# Reshaping a minibinder against ribosomal protein uS2

The target was bacterial small ribosomal subunit protein uS2.

Target sequence: MMELSIVEFFEAGVHFGHKTRFWNPQMGQYIYQSRQGLHVIDLEQTIEQFSKALEFLGQLVLNGGRVIIVGTKWVAQQQVKETAVALDIPYVNYRWPGGMLTNFKTIRQSIKRLLELEDVLENQSATLKTKKERLQLEREVARLEQSFGGIKKMNTLPDAVIVLDVGNEKNAVKEANKLGIPVIGIVDTNNSPDGIDYLIPGNDDSYSAIKLYLKLFAEVIEEARRRRPDDADETVAVDAEHAVKIVRKSRKSSQPKKPIASSEADQAKPVEEPKEEKKEKKQVAKTEKKIEEKKKVVAKPKTTKKVSEK

Starting binder: QKFNPKESIKEIEEKYEGDYEKLLKELFKLYKKYEKLYKGNPELKEEFKEFKKLFIKKYYKVLFKKLDQ

Backbone model:
């Protein structure tokens, strides 16, 4: 078991919560002290809770369990992608598509479409369409990649979900809860701990804090993979009934039953930082407002020297 | 290798009185020094636990003084 250093948590700023005005009283037990508009988190409790979460995660991965990392806040996006790619695990770092877990069948179709369009662009572009249509395909691929790029290899639902900001990823938490999938979540002082099976009190808005969380998750996953016996793969599809029976006995409470994707597709949704990926019609409305501004600029017969600088 | 956490913390507090940012950095250095000592002497596990408690309490106290500036 990895030993956690409280100094690393202090250095990363994990203990800085949100303004007291916005706090959730359910997080009160994790607050060390409040000072004029700032809650400071009790890192001894953070270390204790993190150790429990890491023990669960380590046992899950040791037994062949699958995990997905979710962090769509702009400060987390690049770090989540880099960590998940290095670990070769699924991730969602830009936008959580509605029904990701609860309607996984439909999500699989979107993944298939992404892969099909990528194949067209790489291997069949000369046999298709005009330049306009190729450009539209490229835009569609880019849009699909933002939501589904991190889950292209995800053939089954995850056995646990890691959420770097439970308040920003409410839809992911809600879906996991509906399916009984354990949630490991960073919960800041202004967030609800409801639905978080392995709650970690901490700063969810600092780059350094998120870097530390991801480092610790990565270390546990890598360590568990190194310790995994080669014959433990029988946990998935072993012919011998006795071997399957043994696997089920060893799946105590840390692995949920494989959830069956619900047919309820909730939504494709922009959640936090909603301005980056609204529906196209809303983007057109914003474009009209910007056209109004540019109309002012164009109506002013000023020089367009700016064009040459850009 | 003398393990005297209360005196070590007191010495740092006296040396860097009023400079809370530097005091916090020196407390970090002290923690790492005793953490290294613990690694070389596992028998000191319980003493290191007591040092951790002292360090955490002192660190928060200094932090709040810094925030009040």
């Amino acid at each position: 078991m990895m030993e956690l250093s409280i100094v690393e948590f202090f250095e990363a700023g994990v203990h800085f919560g949100h303004k007291t005005r916005f706090w959730n009283p359910q997080m009160g037990q994790y607050i060390y002290q409040s000072r004029q508009g700032l809650h400071v988190i009790d890192l001894e409790q953070t270390i204790e809770q993190f150790s429990k979460a890491l023990e669960f995660l380590g046992q899950l991965v040791l037994n062949g369990g699958r995990v997905i990392i979710v962090g769509t806040k702009w400060v987390a996006q690049q770090q989540v992608k880099e960590t998940a790619v290095a670990l070769d695990i699924p991730y969602v770092n830009y936008r959580w598509p509605g029904g990701m877990l609860t309607n996984f069948k439909t999500i699989r179709q979107s993944i298939k479409r992404l892969l099909e369009l990528e194949d067209v662009l790489e291997n069949q572009s000369a046999t298709l369409k005009t330049k306009k249509e190729r450009l539209q395909l490229e835009r569609e691929v880019a849009r699909l990649e933002q939501s589904f790029g991190g889950i292209k290899k995800m053939n089954t639902l995850p056995d646990a979900v890691i959420v770097l900001d439970v308040g920003n990823e409410k839809n992911a938490v809600k879906e996991a809860n509906k399916l009984g999938i354990p949630v490991i979540g960073i919960v800041d002082t202004n967030n609800s701990p409801d639905g978080i099976d392995y709650l970690i009190p901490g700063n969810d808005d600092s780059y350094s804090a998120i870097k530390l969380y991801l480092k610790l998750f990565a270390e546990v996953i890598e360590e568990a993979r190194r310790r995994r016996p080669d014959d433990a793969d029988e946990t998935v599809a072993v012919d011998a009934e006795h071997a399957v029976k043994i696997v089920r006995k060893s799946r105590k409470s840390s692995q949920p039953k494989k959830p069956i994707a619900s047919s309820e597709a909730d939504q494709a949704k922009p959640v936090e930082e909603p301005k980056e990926e609204k529906k196209e019609k809303k983007q057109v409305a914003k474009t009209e407002k910007k056209i109004e501004e540019k109309k002012k600029v164009v109506a002013k017969p000023k020089t367009t020297k700016k064009v040459s600088e850009k | 290798q003398k393990f005297n956490p209360k005196e070590s913390i007191k010495e740092i507090e006296e040396k860097y009185e009023g400079d809370y940012e530097k005091l916090l950095k020196e407390l970090f250095k002290l923690y790492k020094k005793y953490e290294k000592l613990y690694k070389g002497n596992p028998e000191l596990k319980e003493e290191f636990k007591e040092f951790k408690k002292l360090f955490i309490k002192k660190y928060y106290k200094v932090l709040f003084k810094k925030l009040d500036q």

Every structure here was predicted, and every outcome reflects a computed rating of the interface rather than a measurement.

## Along the binder's helices

The first mutant changed the binder's isoleucine 56 to lysine and lysine 57 to methionine, and it ranked lower than the starting design. In the third helix, Ile56 had rested against target Ile6 and Glu44, while Lys57 only grazed target Tyr32. The mutant could not be placed reliably on the target. A charge beside nonpolar Ile6 may have been unfavorable, but neither substitution was tested alone. The starting design remained the template, the best design so far and the basis for the next mutant.

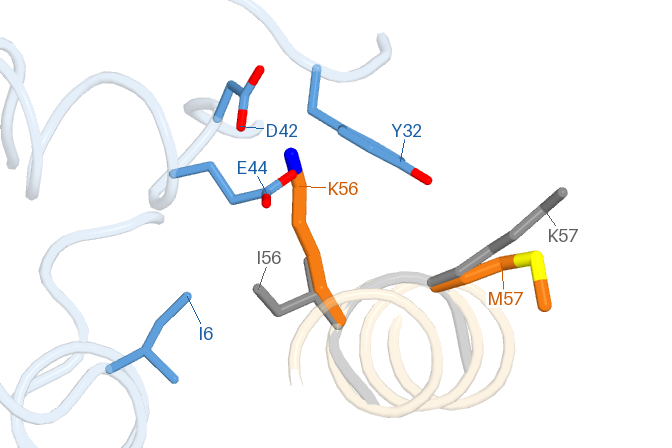
Isoleucine 56 to lysine and lysine 57 to methionine, overlaid on the earlier pose, with old side chains gray, new ones orange, and target Ile6, Tyr32, Asp42 and Glu44 blue. These views use one predicted model apiece and draw its polar contacts as dashes; the description keeps to bonds found in a majority of the models.

Changing phenylalanine 64 to arginine weakened the modelled interaction. This third-helix ring had lain against target Tyr32, Gln33, Arg35 and Val40, whereas the mutant's position was uncertain. Arginine probably suited the patch poorly because it replaced a nonpolar surface with a positive charge next to the target's own arginine.

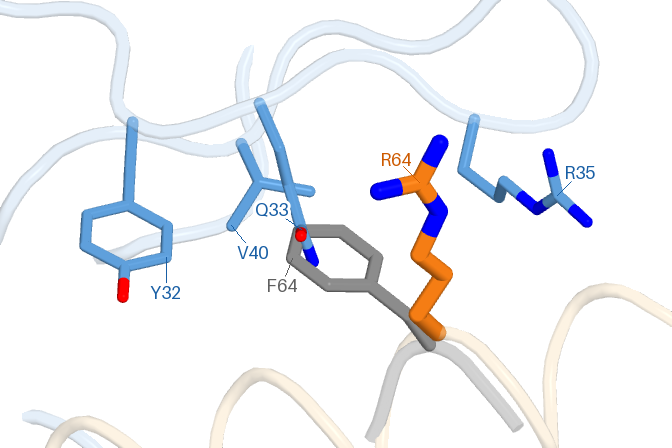
Phenylalanine 64 to arginine, with target Tyr32, Gln33, Arg35 and Val40.

A mutant combining tyrosine 59 to glycine, leucine 67 to proline and aspartate 68 to threonine ranked far lower. Binder Tyr59 had leaned on target Phe10, Leu67 had brushed target Val40, and Asp68 had formed a salt bridge with target Arg35. No dependable arrangement emerged afterward. Glycine and proline both tend to destabilize helices, so damage to the third helix may have compounded the loss of those side chains.

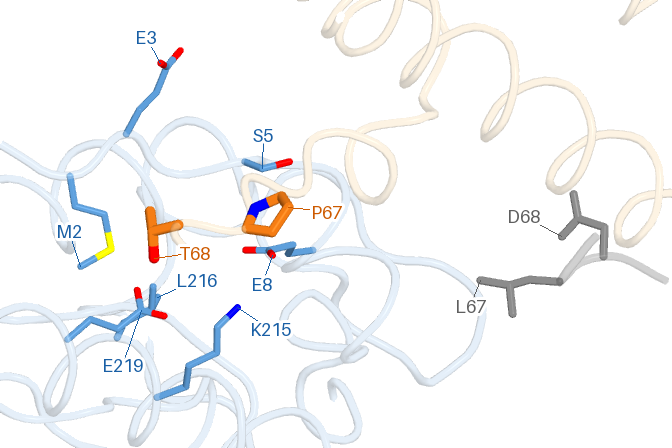
Aspartate 68 to threonine and leucine 67 to proline, overlaid on the earlier pose, with target residues including Met2, Glu3 and Lys215.

Replacing serine 8 with aspartate left the ranking about the same. Neither side chain at this first-helix position made lasting contact with the target, and the template kept its serine.

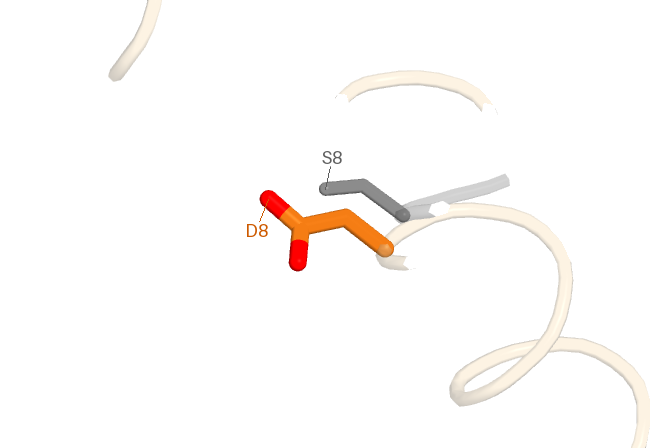
Serine 8 to aspartate, with no target residue close enough to draw.

With tyrosine 59 to methionine, leucine 67 to asparagine and aspartate 68 to glutamine, the binder was predicted to bind more weakly. Its placement became uncertain, and it lacked both the ring that had met target Phe10 and the charge that had paired with target Arg35. The drop was smaller than with glycine, proline and threonine at these positions, perhaps because the helix was less disturbed.

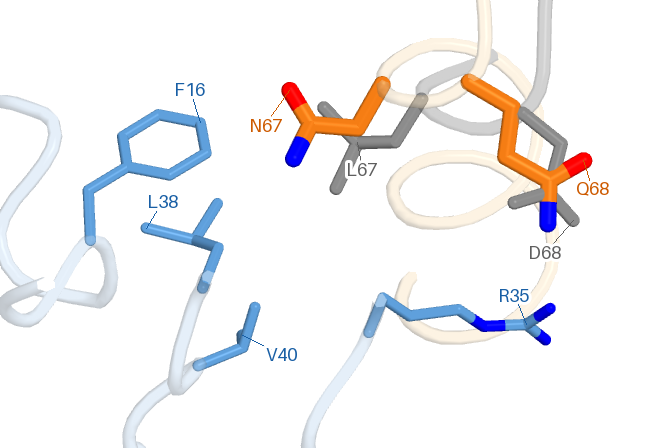
Aspartate 68 to glutamine and leucine 67 to asparagine, overlaid on the earlier pose, with target Phe16, Arg35, Leu38 and Val40.

Pairing tyrosine 31 to lysine with tyrosine 60 to tryptophan made the modelled interaction much weaker. Tyr31, in the binder's second helix, had covered target Ile6 and Val7. Tyr60, in the third, had nestled against target Phe10, Tyr32 and Val40 while hydrogen bonding to the backbone of target Ile41 and Leu43. The mutant had no trustworthy pose. Lysine is a poor cover for nonpolar residues, and bulky tryptophan lacks tyrosine's hydroxyl, so either could have been responsible.

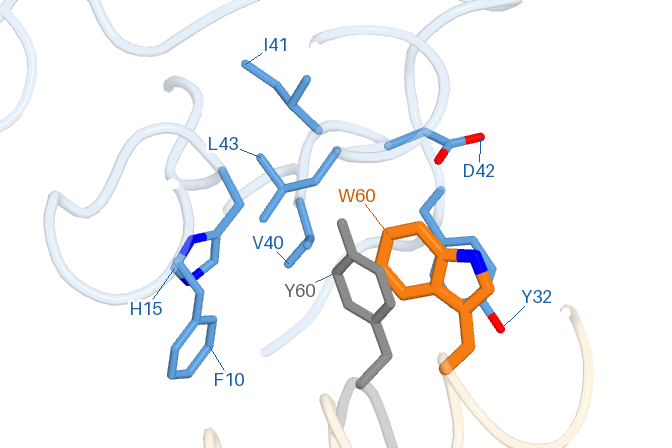
Tyrosine 60 to tryptophan, with target residues including Phe10, Tyr32, Val40, Ile41 and Leu43.

## Around target Ile6, Val7 and Glu44

Lysine 45 to arginine, lysine 52 to histidine and isoleucine 56 to threonine together produced a mutant that ranked higher. Neither of these third-helix lysines had engaged the target steadily, nor did Arg45 in this model. His52, however, settled against target Ile6 and Glu44 and hydrogen bonded to the glutamate. The smaller Thr56 still touched Glu44 but no longer reached Ile6.

Elsewhere, binder Glu35 gained a hydrogen bond to target Ser5, binder Phe55 met target Ile6, and binder Leu63 lost contact with target Phe16. Histidine's flat, polar ring plausibly suited this partly nonpolar, partly charged surface, although its contribution was not isolated. All three substitutions entered the template.

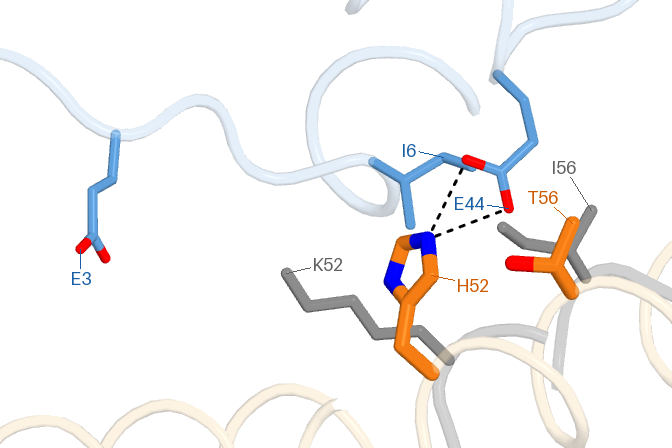
Isoleucine 56 to threonine and lysine 52 to histidine, with target Glu3, Ile6 and Glu44.

After a change of phenylalanine 28 to isoleucine, the design was predicted to bind far more tightly. The ring, on the binder's second helix, had touched target Val7, Phe10 and Glu11. Isoleucine kept only Val7 and Glu11, while binder Leu63 regained target Phe16. Those contacts alone did not explain so large a gain, but the smaller side chain may have relieved crowding near Phe10. This mutant became the template.

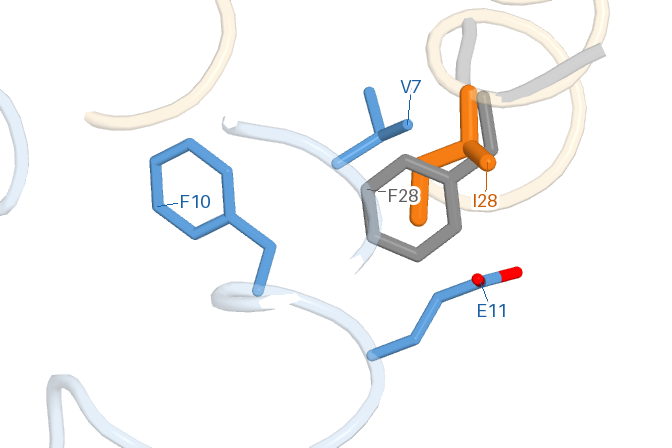
Phenylalanine 28 to isoleucine, with target Val7, Phe10 and Glu11.

## The end of the third helix

Switching phenylalanine 64 to leucine made little difference to the ranking. Leucine held on to target Tyr32, Gln33 and Arg35 but fell short of Val40, suggesting that a smaller nonpolar side chain could do the ring's job. The template retained Phe64.

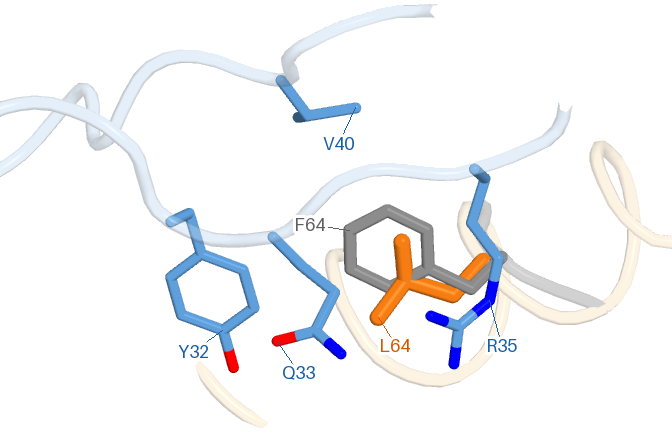
Phenylalanine 64 to leucine, with target Tyr32, Gln33, Arg35 and Val40.

Lysine 49 to methionine and lysine 66 to phenylalanine, made together, strengthened the modelled interaction. Binder position 49 had no steady partner before or after. Lys66 had none either, but Phe66 lay against Lys294, Val297 and Val298 in a helix near the target's C terminus, with a backbone hydrogen bond to Lys294. Binder Leu67 also gained packing and a backbone hydrogen bond with that lysine, and binder Glu21 reached target Val297.

Valines and the hydrocarbon stem of a lysine offer a good surface for an aromatic ring. That made Phe66 the likelier contributor, though it was not tested separately. Both substitutions were carried forward.

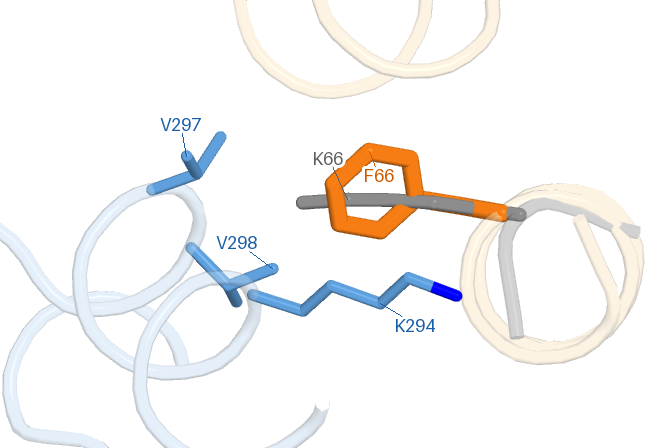
Lysine 66 to phenylalanine, with the old binder overlaid on the new pose beside target Lys294, Val297 and Val298.

A mutant carrying lysine 29 to arginine and phenylalanine 64 to leucine ranked about level with the new template. In the second helix, Arg29 reached target Val307 and Glu309, where the lysine had made no lasting contact. Leu64 again gave up target Val40 and kept its other partners. Neither substitution was retained.

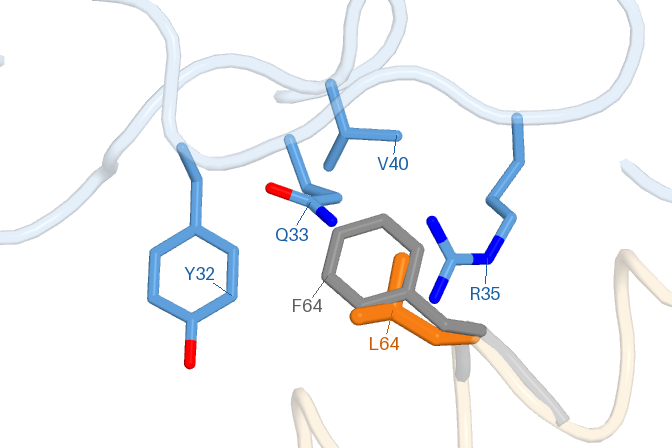
Phenylalanine 64 to leucine, beside target Tyr32, Gln33, Arg35 and Val40.

Changing leucine 67 to glycine sent the ranking far lower. The leucine had touched both target Arg35 and Lys294, with a backbone hydrogen bond to the latter, whereas glycine made only a backbone hydrogen bond to target Gln36. Binder Phe66 also lost its hold on Lys294, and binder Glu21 parted from target Val297. Leucine probably both supplied a packing surface and steadied the end of the helix, and it stayed in the template.

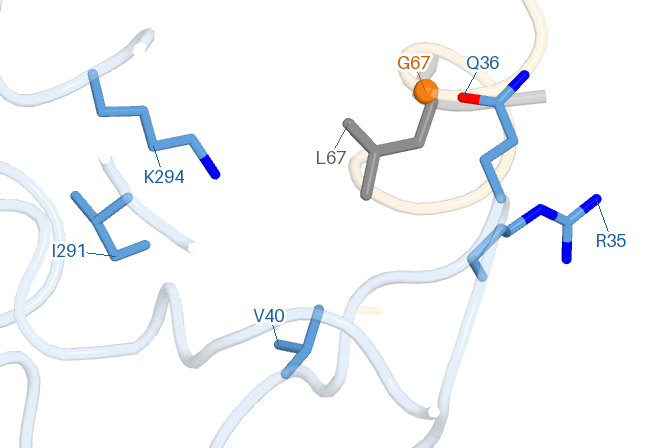
Leucine 67 to glycine, with target Arg35, Gln36, Val40, Ile291 and Lys294.

## Against the target's strands

The tyrosine 60 to phenylalanine mutant was predicted to bind much more weakly. Its ring still sat against target Phe10, Tyr32 and Val40, but the hydrogen bonds to the backbone of target Ile41 and Leu43 were gone. Because only a hydroxyl had been removed, this pointed strongly to those bonds as an anchor. A hydroxyl can both donate and accept a hydrogen bond, satisfying backbone groups that a plain ring would simply cover.

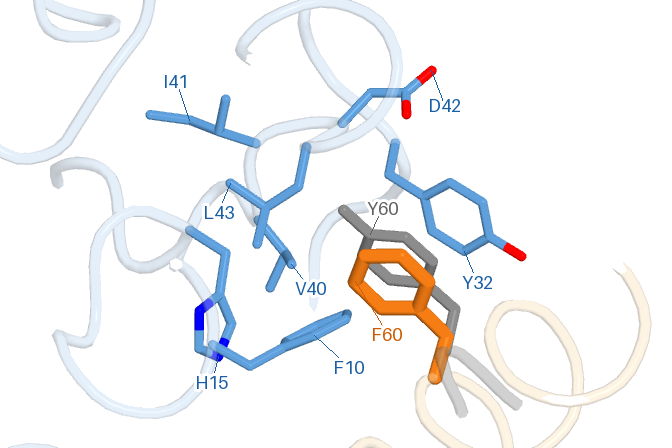
Tyrosine 60 to phenylalanine, with target residues including Phe10, Tyr32, Val40, Ile41 and Leu43.

Turning phenylalanine 64 to lysine lowered the ranking. Lysine kept contact with target Arg35 but lost Tyr32, Gln33 and Val40. Taken with the arginine and leucine results, this suggested that the patch preferred a nonpolar partner to a positively charged one.

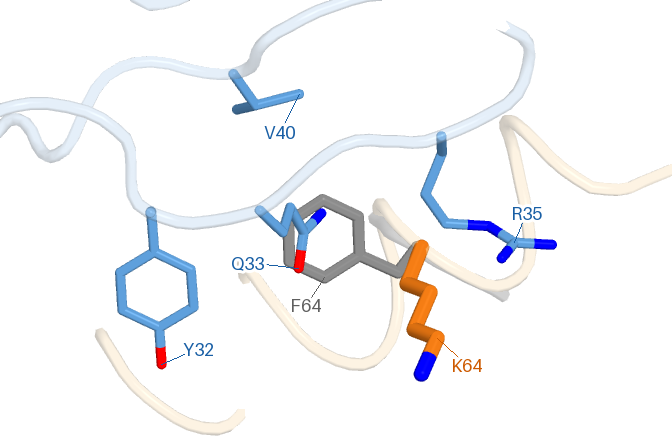
Phenylalanine 64 to lysine, with target Tyr32, Gln33, Arg35 and Val40.

Phenylalanine 64 to leucine, now made alone on the template containing Phe66, left the modelled interaction essentially unchanged. This time leucine touched target Gln33 and Arg35 and missed both Tyr32 and Val40, so the ring's full reach appeared dispensable. The template stayed as it was.

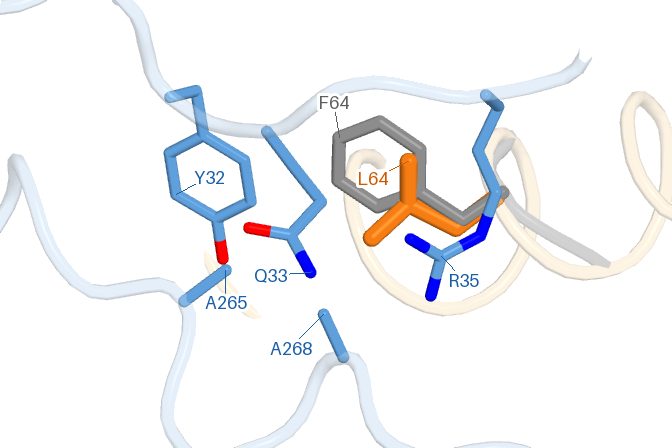
Phenylalanine 64 to leucine, with the old binder overlaid on the new pose beside target Tyr32, Gln33, Arg35, Ala265 and Ala268.

## The binder's N terminus

With lysine 2 changed to histidine, the ranking held about steady. Neither residue in this binder loop engaged the target consistently. Binder Asp68 picked up packing against target Arg35, to no evident benefit, and the substitution was not kept.

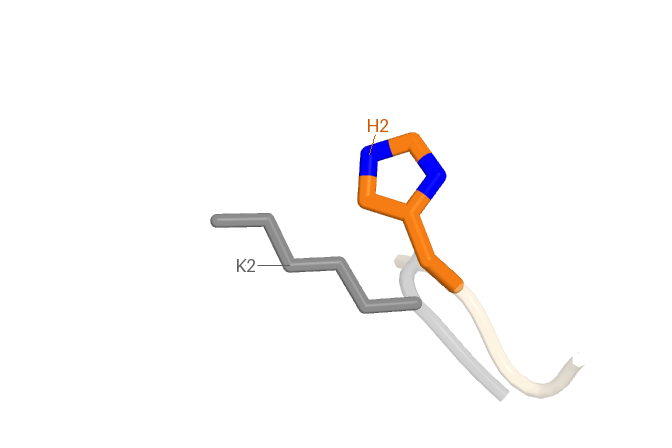
Lysine 2 to histidine, with no target residue near enough to show.

## The whole interface

The best design ranked far higher than the start. It carried phenylalanine 28 to isoleucine, lysine 45 to arginine, lysine 49 to methionine, lysine 52 to histidine, isoleucine 56 to threonine and lysine 66 to phenylalanine. Its interface was predicted with confidence, and in that model binder Arg45 formed a salt bridge with target Glu3, while binder Thr56 joined His52 in hydrogen bonding to target Glu44.

Final binder: QKFNPKESIKEIEEKYEGDYEKLLKELIKLYKKYEKLYKGNPELREEFMEFHKLFTKKYYKVLFKFLDQ

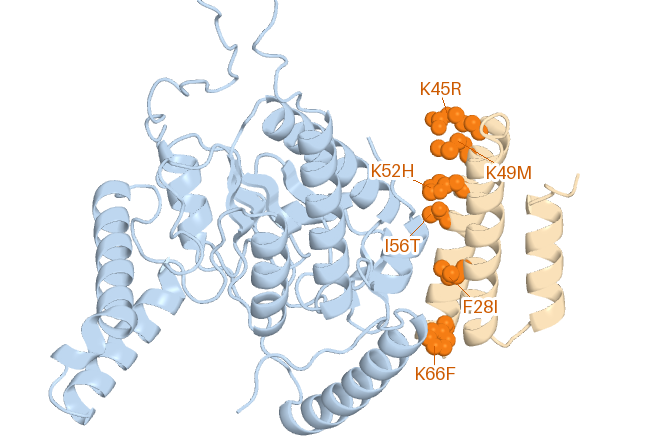
The final complex, with the target pale blue, the binder pale orange and side chains that differ from the start as orange spheres.

Against uS2, the predictions most clearly favored a binder with tyrosine at 60 to bond to the target backbone, isoleucine rather than phenylalanine at 28 beside target Val7, and leucine at 67 against target Arg35 and Lys294. At binder position 64, they favored a nonpolar side chain, with phenylalanine and leucine doing about equally well.

On the less direct evidence of combined substitutions, they also favored an aromatic ring at 66 against target Val297 and Val298, hydrogen-bonding side chains at 52 and 56 facing target Glu44, and keeping binder Tyr31, Tyr59 and Asp68. They disfavored removing the hydroxyl at 60, placing a positive charge at 64, and putting a helix breaker such as glycine at 67.